The target is bacterial thioredoxin: MVKQVTDATFASETKNGVVLIDFWAPWCGPCRIQGPILDELAAEMGDKVTIAKVDVDQNPATASKFGIMSIPTLMVKKDDKVVETLVGVHRKEQLASILEKYL

The starting design is a 71-residue minibinder: QNYNNFFFVYPYIEIRRLAKNGKKEEAIALARKQIRRLDRGDDEEFKYMSDEDKEGMKEALRRLLREIKAQ

Predicted complex (target, then binder):
């Protein structure tokens, strides 16, 4: 399942393993396209990865910390290190391929 | 293929951060600036945004501006 994380829970929820984080907002049209893609990706990859969403409207501290200037932005962390930053809507197959590099 | 359909969030995130950190006047000034840029709509960053997306972003900024000023 795709986790919704906040400024308070981001560090603990994204610290371990391979994590894909979607920075989004409800008023962002392209973000609404990305969401269902991540739901499918989470179903396919199961416990191999953690997929999280950060609503930047409600959680600006996390977005500012990582220098998020546009949305959607997808960020990949491996064992608490940022290894990829992807701006814009990305297809499920592309994201799966990228995540597999870090498993 | 081009998968990069994204929405530029010109400093919306930074406006929120400034307000949370007690920098109210800076947050207000930045919010007003961004609303004016969206009203013009001629910056390259806005070129591929629909009118609906631009209006959505302006409304989010206006709402944020009202919240900050009410503090």
């Amino acid at each position: 399942m795709v986790k919704q994380v906040t400024d308070a829970t981001f560090a603990s929820e994204t610290k371990n393993g391979v994590v894909l984080i979607d920075f989004w907002a409800p008023w962002c049209g392209p973000c609404r396209i990305q969401g269902p893609i991540l739901d499918e990706l989470a179903a396919e990859m199961g416990d191999k990865v953690t997929i999280a969403k950060v609503d930047v409207d409600q959680n600006p501290a996390t977005a500012s910390k990582f220098g998020i200037m546009s949305i959607p932005t997808l960020m990949v962390k491996k064992d608490d290190k940022v290894v990829e930053t992807l701006v814009g809507v990305h297809r499920k197959e592309q994201l799966a391929s990228i995540l597999e590099k870090y498993l | 293929q081009n998968y990069n359909n994204f929405f530029f969030v010109y400093p919306y995130i930074e406006i929120r951060r400034l307000a949370k950190n007690g920098k109210k006047e800076e947050a207000i000034a930045l919010a007003r600036k961004q609303i004016r840029r969206l009203d013009r709509g001629d910056d390259e960053e806005f070129k591929y945004m629909s009118d609906e997306d631009k209006e959505g972003m302006k409304e989010a900024l206006r709402r944020l501006l009202r919240e900050i000023k009410a503090q």

The site of interest surrounds thioredoxin's Trp27 and Cys28. It takes in helix residues Gly29 to Ile33 on one side, Val56, Asp57 and the helix from Pro60 to Ser64 on another, the loop from Gly67 to Pro72, and the stretch from Val87 to His90. Every structure and outcome here reflects a computer model's view of the interface, and none comes from a laboratory measurement.

The starting design, our first parent sequence, cannot be placed on the target with confidence. What happens if it takes Phe8Tyr and Ile13Val together? The predicted stability of the complex stays about the same. One mutation adds a hydroxyl in the binder's opening loop and the other shortens a side chain in its first helix, but the pose remains uncertain.

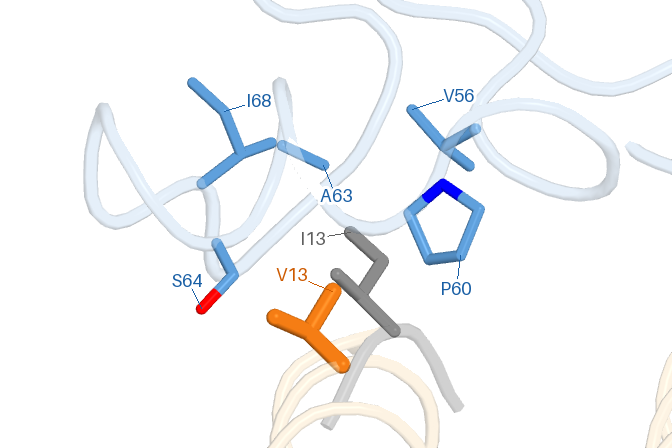
Ile13Val near target Val56, Pro60, Ala63, Ser64 and Ile68, with the old side chain gray, the new one orange and target residues blue. In every panel, a dashed line is a polar contact in that particular model; the text goes by what most predictions agree on, which may be fewer bonds.

What about Tyr12Arg, in the binder's first helix? This mutation is predicted to destabilize the complex. A long, positively charged side chain replaces an aromatic ring, but with neither version reliably placed, no contact explains the loss.

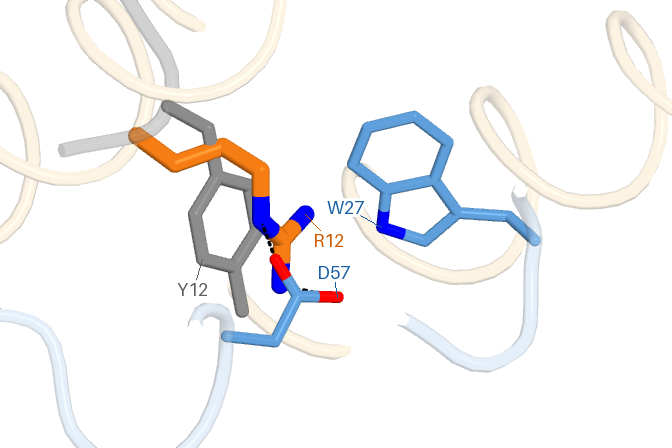
Tyr12Arg near target Trp27 and Asp57, with the old binder laid onto the new pose.

How does Val9Pro fare in the binder's opening loop? Predicted stability hardly moves. Proline restricts the backbone, and in this candidate it grazes the target's Trp27, Met69 and Ser70, but the parent sequence stays as it is.

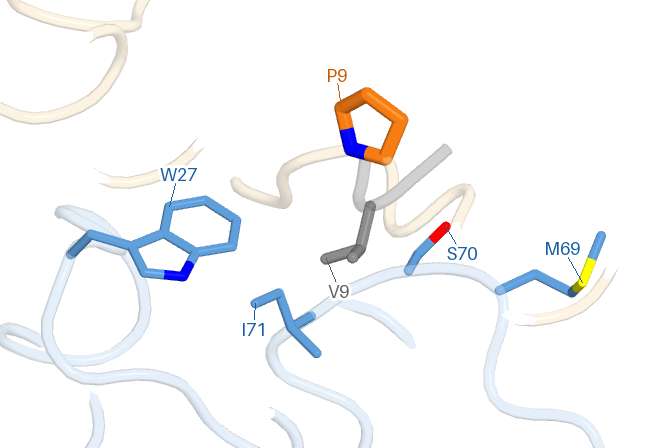
Val9Pro with target Trp27, Met69, Ser70 and Ile71.

Suppose the binder takes Arg17His in its first helix and Ala60Tyr in its third? The pair is predicted to destabilize the complex. One mutation removes a dependable positive charge and the other adds considerable bulk. Without a trustworthy pose, we cannot tell which matters.

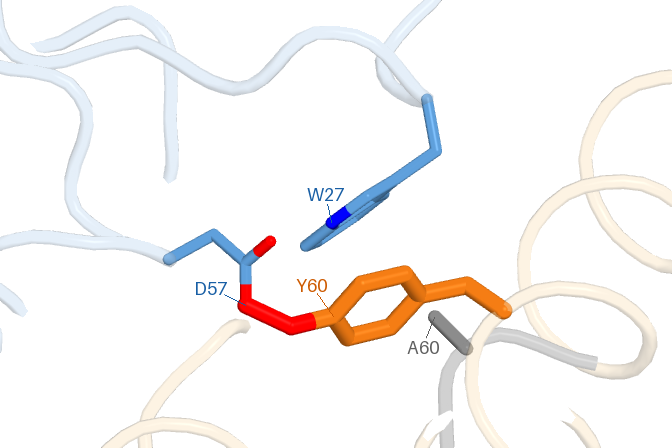
Ala60Tyr with target Trp27 and Asp57.

And Asn4Leu with Arg17Glu? The prediction is essentially unchanged. Making the binder's opening loop greasier and reversing a charge on its first helix leaves its placement as unsettled as before.

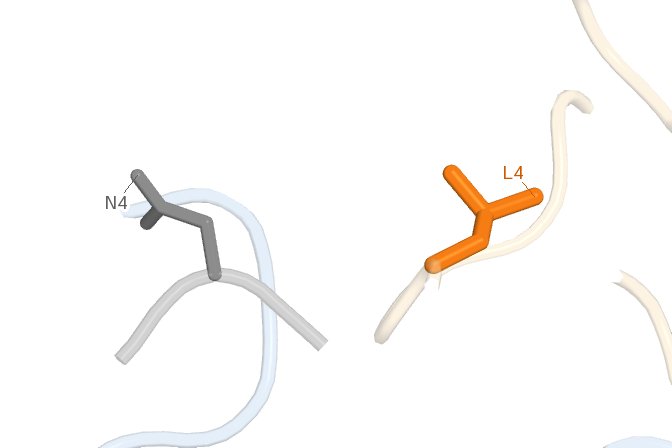
Asn4Leu, with the old binder laid onto the new pose and no target residue close enough to draw.

What do Tyr12Ala and Arg16Lys do together? They leave the complex about as stable as before, by prediction. The binder's Ala12 lightly touches the target's Asp57, and its Lys16 rests against the target's Pro60. These contacts bring no clear advantage, and neither mutation is kept.

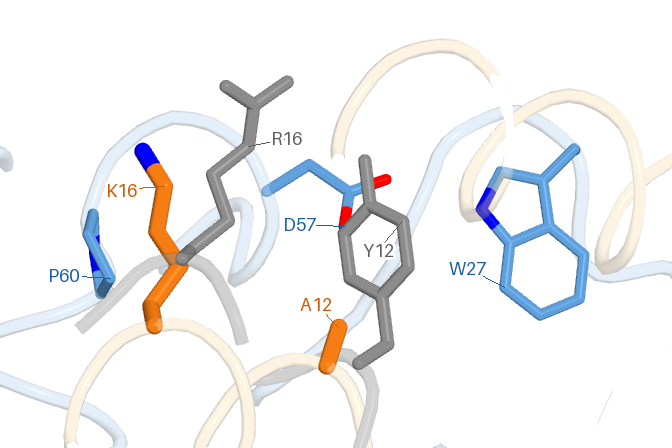
Arg16Lys and Tyr12Ala with target Trp27, Asp57 and Pro60.

What if Tyr12Arg is paired with Gly56Val, in the binder's third helix? This candidate is predicted to destabilize the complex, and its pose is unresolved. Since the arginine alone also fares worse, we cannot assume that the valine does any harm.

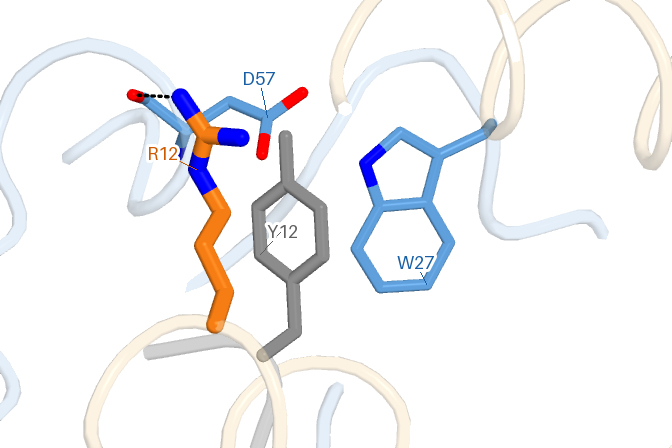
Tyr12Arg with target Trp27 and Asp57.

Where does Tyr12Gly lead? It is predicted to stabilize the complex greatly, and it becomes the parent sequence. Gly12 itself makes no lasting contact, yet the binder now has a defined pose, with its opening loop lying along the target. Perhaps a large side chain here obstructs docking, which would fit both tyrosine and arginine. Alanine, tried alongside Arg16Lys, gives no such gain, so even a methyl group may be too much, or glycine's backbone freedom may be what counts.

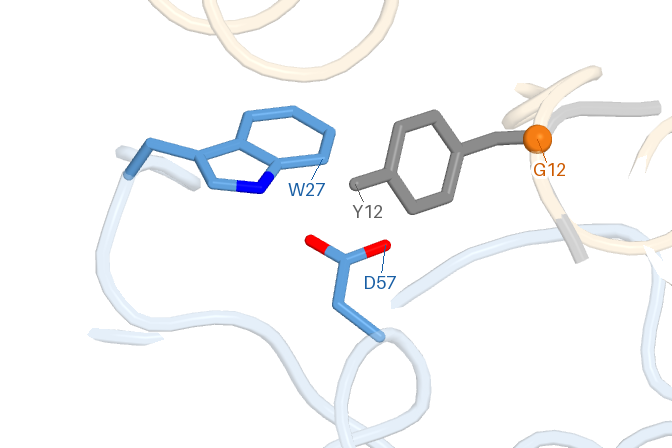
Tyr12Gly with target Trp27 and Asp57.

What does Phe7Asp do to this parent sequence? The model expects it to destabilize the complex. The binder's Phe7 lies against the target's Ser70, Val87 and Gly88, whereas aspartate hydrogen-bonds to Ser70 and keeps Val87. Salt bridges form from binder Asp53 to target Arg32 and from binder Arg63 to target Asp57. However, binder Tyr10 leaves the target's Asp57 and Ile71, and binder Ile13 leaves the target's Val56. That lost packing may outweigh the polar gains.

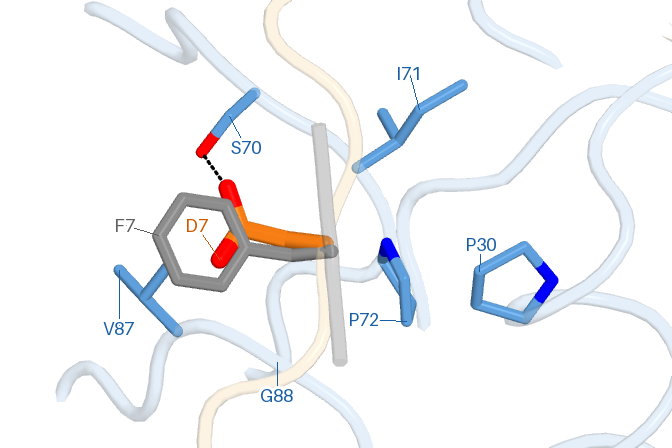
Phe7Asp with target Pro30, Ser70, Ile71, Pro72, Val87 and Gly88.

How about Phe6Glu together with Asp53Gln? They are predicted to destabilize the complex severely. The binder's Phe6 covers a nonpolar patch formed by the target's Pro30, Ile33 and Val89. Glutamate keeps the backbone hydrogen bond to Val89 but packs only against Pro30, and its charge is a poor match for such a surface. In the binder's third helix, Gln53 gives up aspartate's hydrogen bond to the backbone of target Gly29 and leans on Trp27 instead. Binder residues Ile13, Arg16 and Ala60 also lose contacts, while Asn5 gains a hydrogen bond to the target's Val89 backbone. Either mutation, or both, could be responsible.

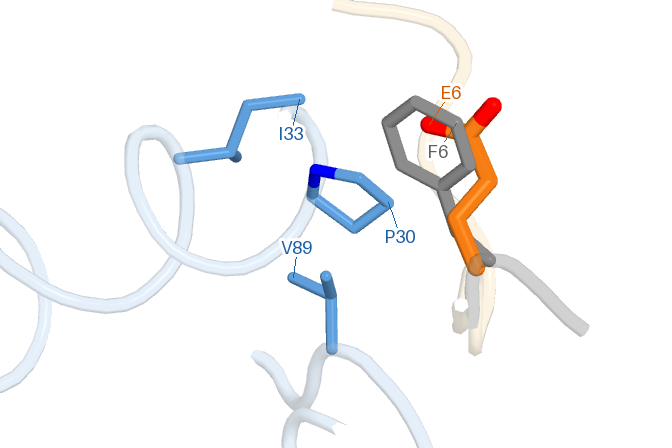
Phe6Glu with target Pro30, Ile33 and Val89.

What comes of Asn4Arg with Phe7Ile, both in the binder's opening loop? Again the prediction is a large destabilization. Asn4 brushes the target from Val87 to His90, while arginine finds no stable partner. Ile7 retains the target's Ser70 and Val87 but not Gly88. Binder Phe6 also loses its backbone hydrogen bond to target Val89, and binder Tyr10 loses target Asp57 and Ile71. The loop appears less well seated, despite the binder's Asp53 pairing with target Arg32 and its Ile13 reaching target Met69.

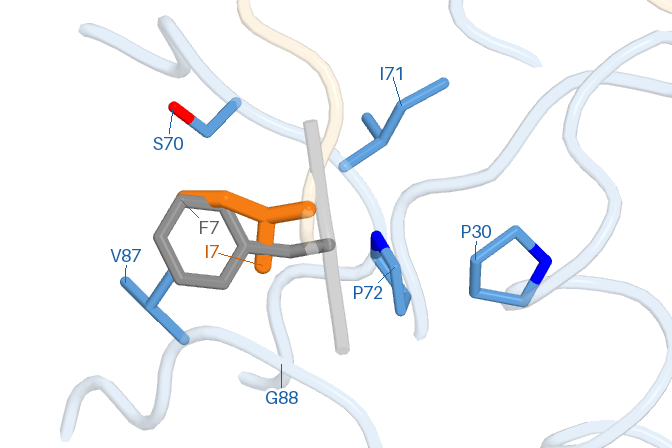
Phe7Ile with target Pro30, Ser70, Ile71, Pro72, Val87 and Gly88.

How do Phe8Tyr and Ile13Val behave now that Gly12 is present? This time they are predicted to stabilize the complex, and both are carried forward. The binder's Tyr8 keeps phenylalanine's packing against target Cys28 and Pro30 and its backbone hydrogen bond with Ile71, though it loses Trp27 in this model. The smaller Val13 stays on the target's Ala63 and Ile68 and exchanges Val56 for Ser64. The salt bridge from binder Asp53 to target Arg32 appears too, but it also occurs in candidates that fare worse. We cannot split the credit, although such small adjustments plausibly matter only once the binder has a settled pose.

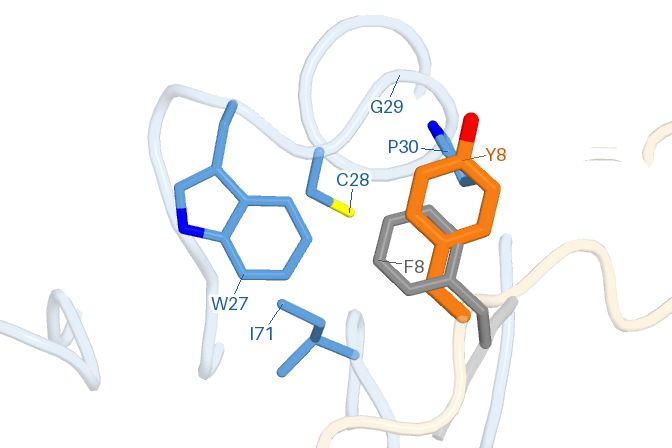
Phe8Tyr with target Trp27, Cys28, Gly29, Pro30 and Ile71.

What does the extra hydroxyl of Phe6Tyr do? It has little effect on predicted stability. Tyrosine covers the same target residues, Pro30, Ile33 and Val89, and preserves the backbone hydrogen bond to Val89, with which binder Tyr3 now also pairs. Either ring seems to serve, and Phe6 stays.

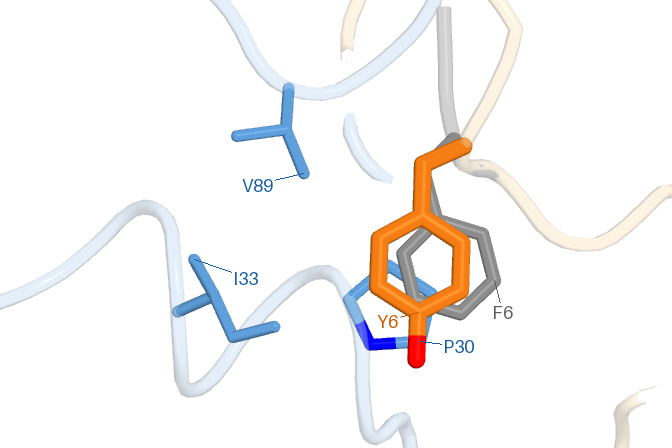
Phe6Tyr with target Pro30, Ile33 and Val89.

And if the loop takes Asn5Gln and Phe7His? The complex is predicted to be about as stable as before. Where the binder's Asn5 only skims the target, Gln5 forms a backbone hydrogen bond with Val89. His7 touches the target's Ser70, Val87 and Gly88 just as phenylalanine does, suggesting that this spot accepts a more polar ring. Neither mutation is adopted.

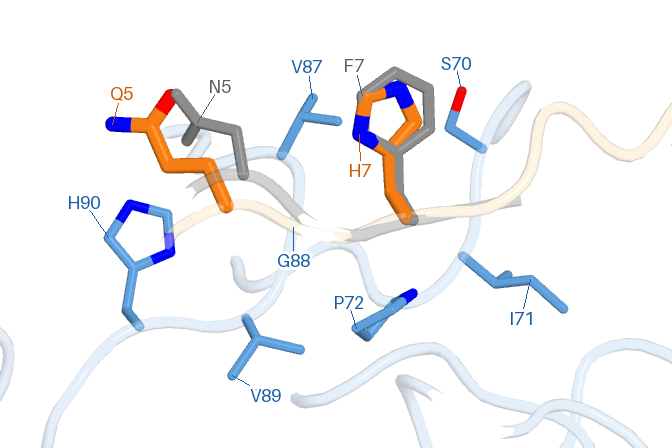
Phe7His and Asn5Gln with target Ser70 to Pro72 and Val87 to His90.

What does Phe7Asp do in the current parent sequence? Here it is predicted to stabilize the complex, and it is kept. As before, aspartate trades the ring's broader packing for a hydrogen bond to target Ser70 while staying against Val87. The difference lies nearby: binder Tyr10 now gains a hydrogen bond to the backbone of target Val56 and packs against Ser70, although binder Phe6 slips off target Val89. With Tyr8 and Val13 present, the loop apparently accommodates aspartate without dislodging Tyr10. The same mutation can thus have opposite effects in closely related sequences.

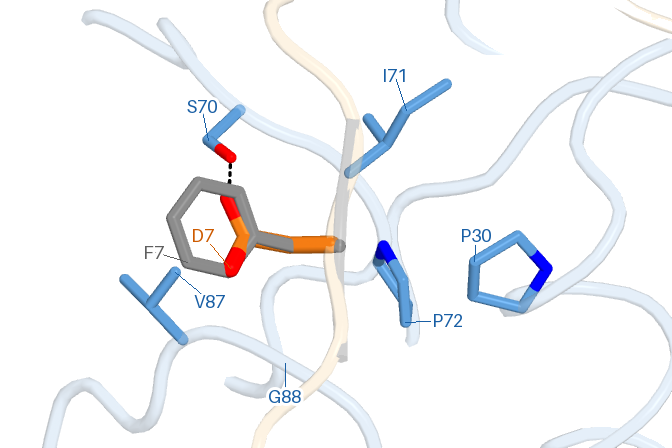
Phe7Asp with target Pro30, Ser70, Ile71, Pro72, Val87 and Gly88.

What about Arg63Tyr, in the binder's third helix? Destabilization of the complex is the predicted result. Arginine only just reaches the target's Asp57, and tyrosine makes no persistent contact. Binder Phe6 and Asp7 gain some packing, but Tyr8 loses target Trp27, which it touches in the parent sequence, and Tyr10 loses its new contacts with target Val56 and Ser70. A positive charge near Asp57 may help to orient the binder even with little direct contact.

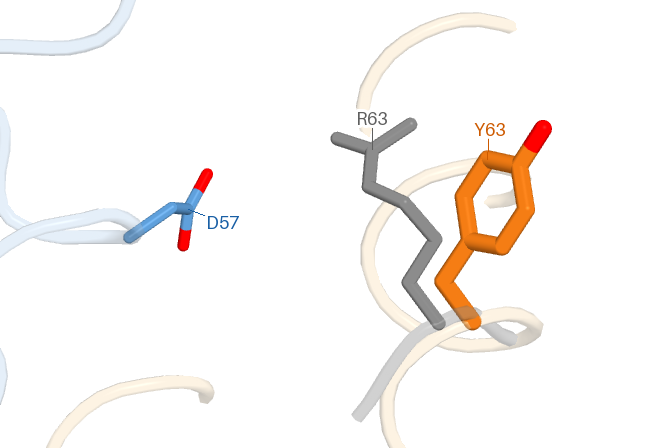
Arg63Tyr with target Asp57.

What happens when Val9Pro is combined with Asp39Glu? The pair is predicted to stabilize the complex, and both mutations join the parent sequence. Pro9 grazes the target's Trp27, Met69 and Ser70 just as valine does, and position 39, in the binder's second helix, stays clear of the target either way. Binder Phe6 regains target Val89, while binder Tyr3 leaves target Ile33. These contacts explain little. Proline may stiffen the loop in its docked shape, but its effect is not separated from that of Glu39.

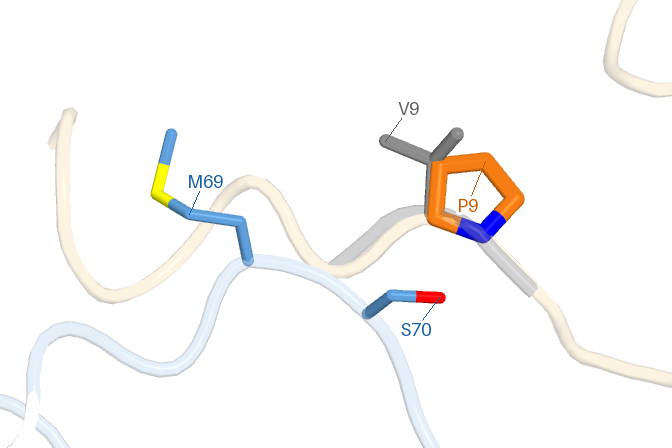
Val9Pro with target Met69 and Ser70.

That candidate is the best overall. It carries Phe7Asp, Phe8Tyr, Val9Pro, Tyr12Gly, Ile13Val and Asp39Glu, and is predicted to form a far more stable complex than the starting design, with a confidently modelled interface.

Its sequence is: QNYNNFDYPYPGVEIRRLAKNGKKEEAIALARKQIRRLERGDDEEFKYMSDEDKEGMKEALRRLLREIKAQ

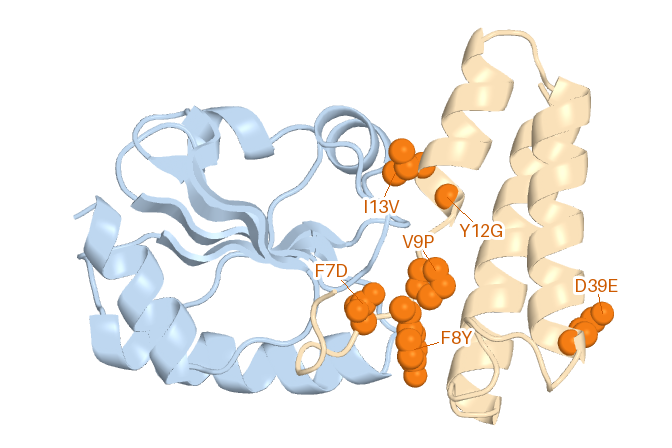
The final complex, with the target pale blue, the binder pale orange and side chains that differ from the start shown as orange spheres.

So what does thioredoxin want from a binder? The predictions favor a loop whose backbone pairs with the target's, joining binder positions 6, 8 and 10 to target Val89, Ile71 and Met69 respectively. Each of those positions carries an aromatic ring. Phenylalanine or tyrosine at 6 covers the target's Pro30, Ile33 and Val89, and Tyr8 lies against its Trp27, Cys28 and Pro30. Tyr10 packs among the target's Trp27, Val56, Ser70 and Ile71 while hydrogen-bonding to Asp57 and the Val56 backbone. Aspartate at 7 can engage target Ser70, but is favored only in a context where Tyr10 stays seated, and proline suits position 9 of the finished loop.

Beyond the loop, the predictions favor glycine at binder position 12, the clearest single gain, and a compact nonpolar residue at 13 against target Ala63, Ser64 and Ile68. Binder Arg16 rests on target Pro60, binder Met57 on target Trp27, and binder Asp53 engages target Arg32 and the Gly29 backbone. The predictions disfavor bulk at 12, tyrosine in place of Arg63, and the pairs Phe6Glu with Asp53Gln and Asn4Arg with Phe7Ile. More generally, they warn against gaining contacts at the edges while loosening the aromatic loop at the center.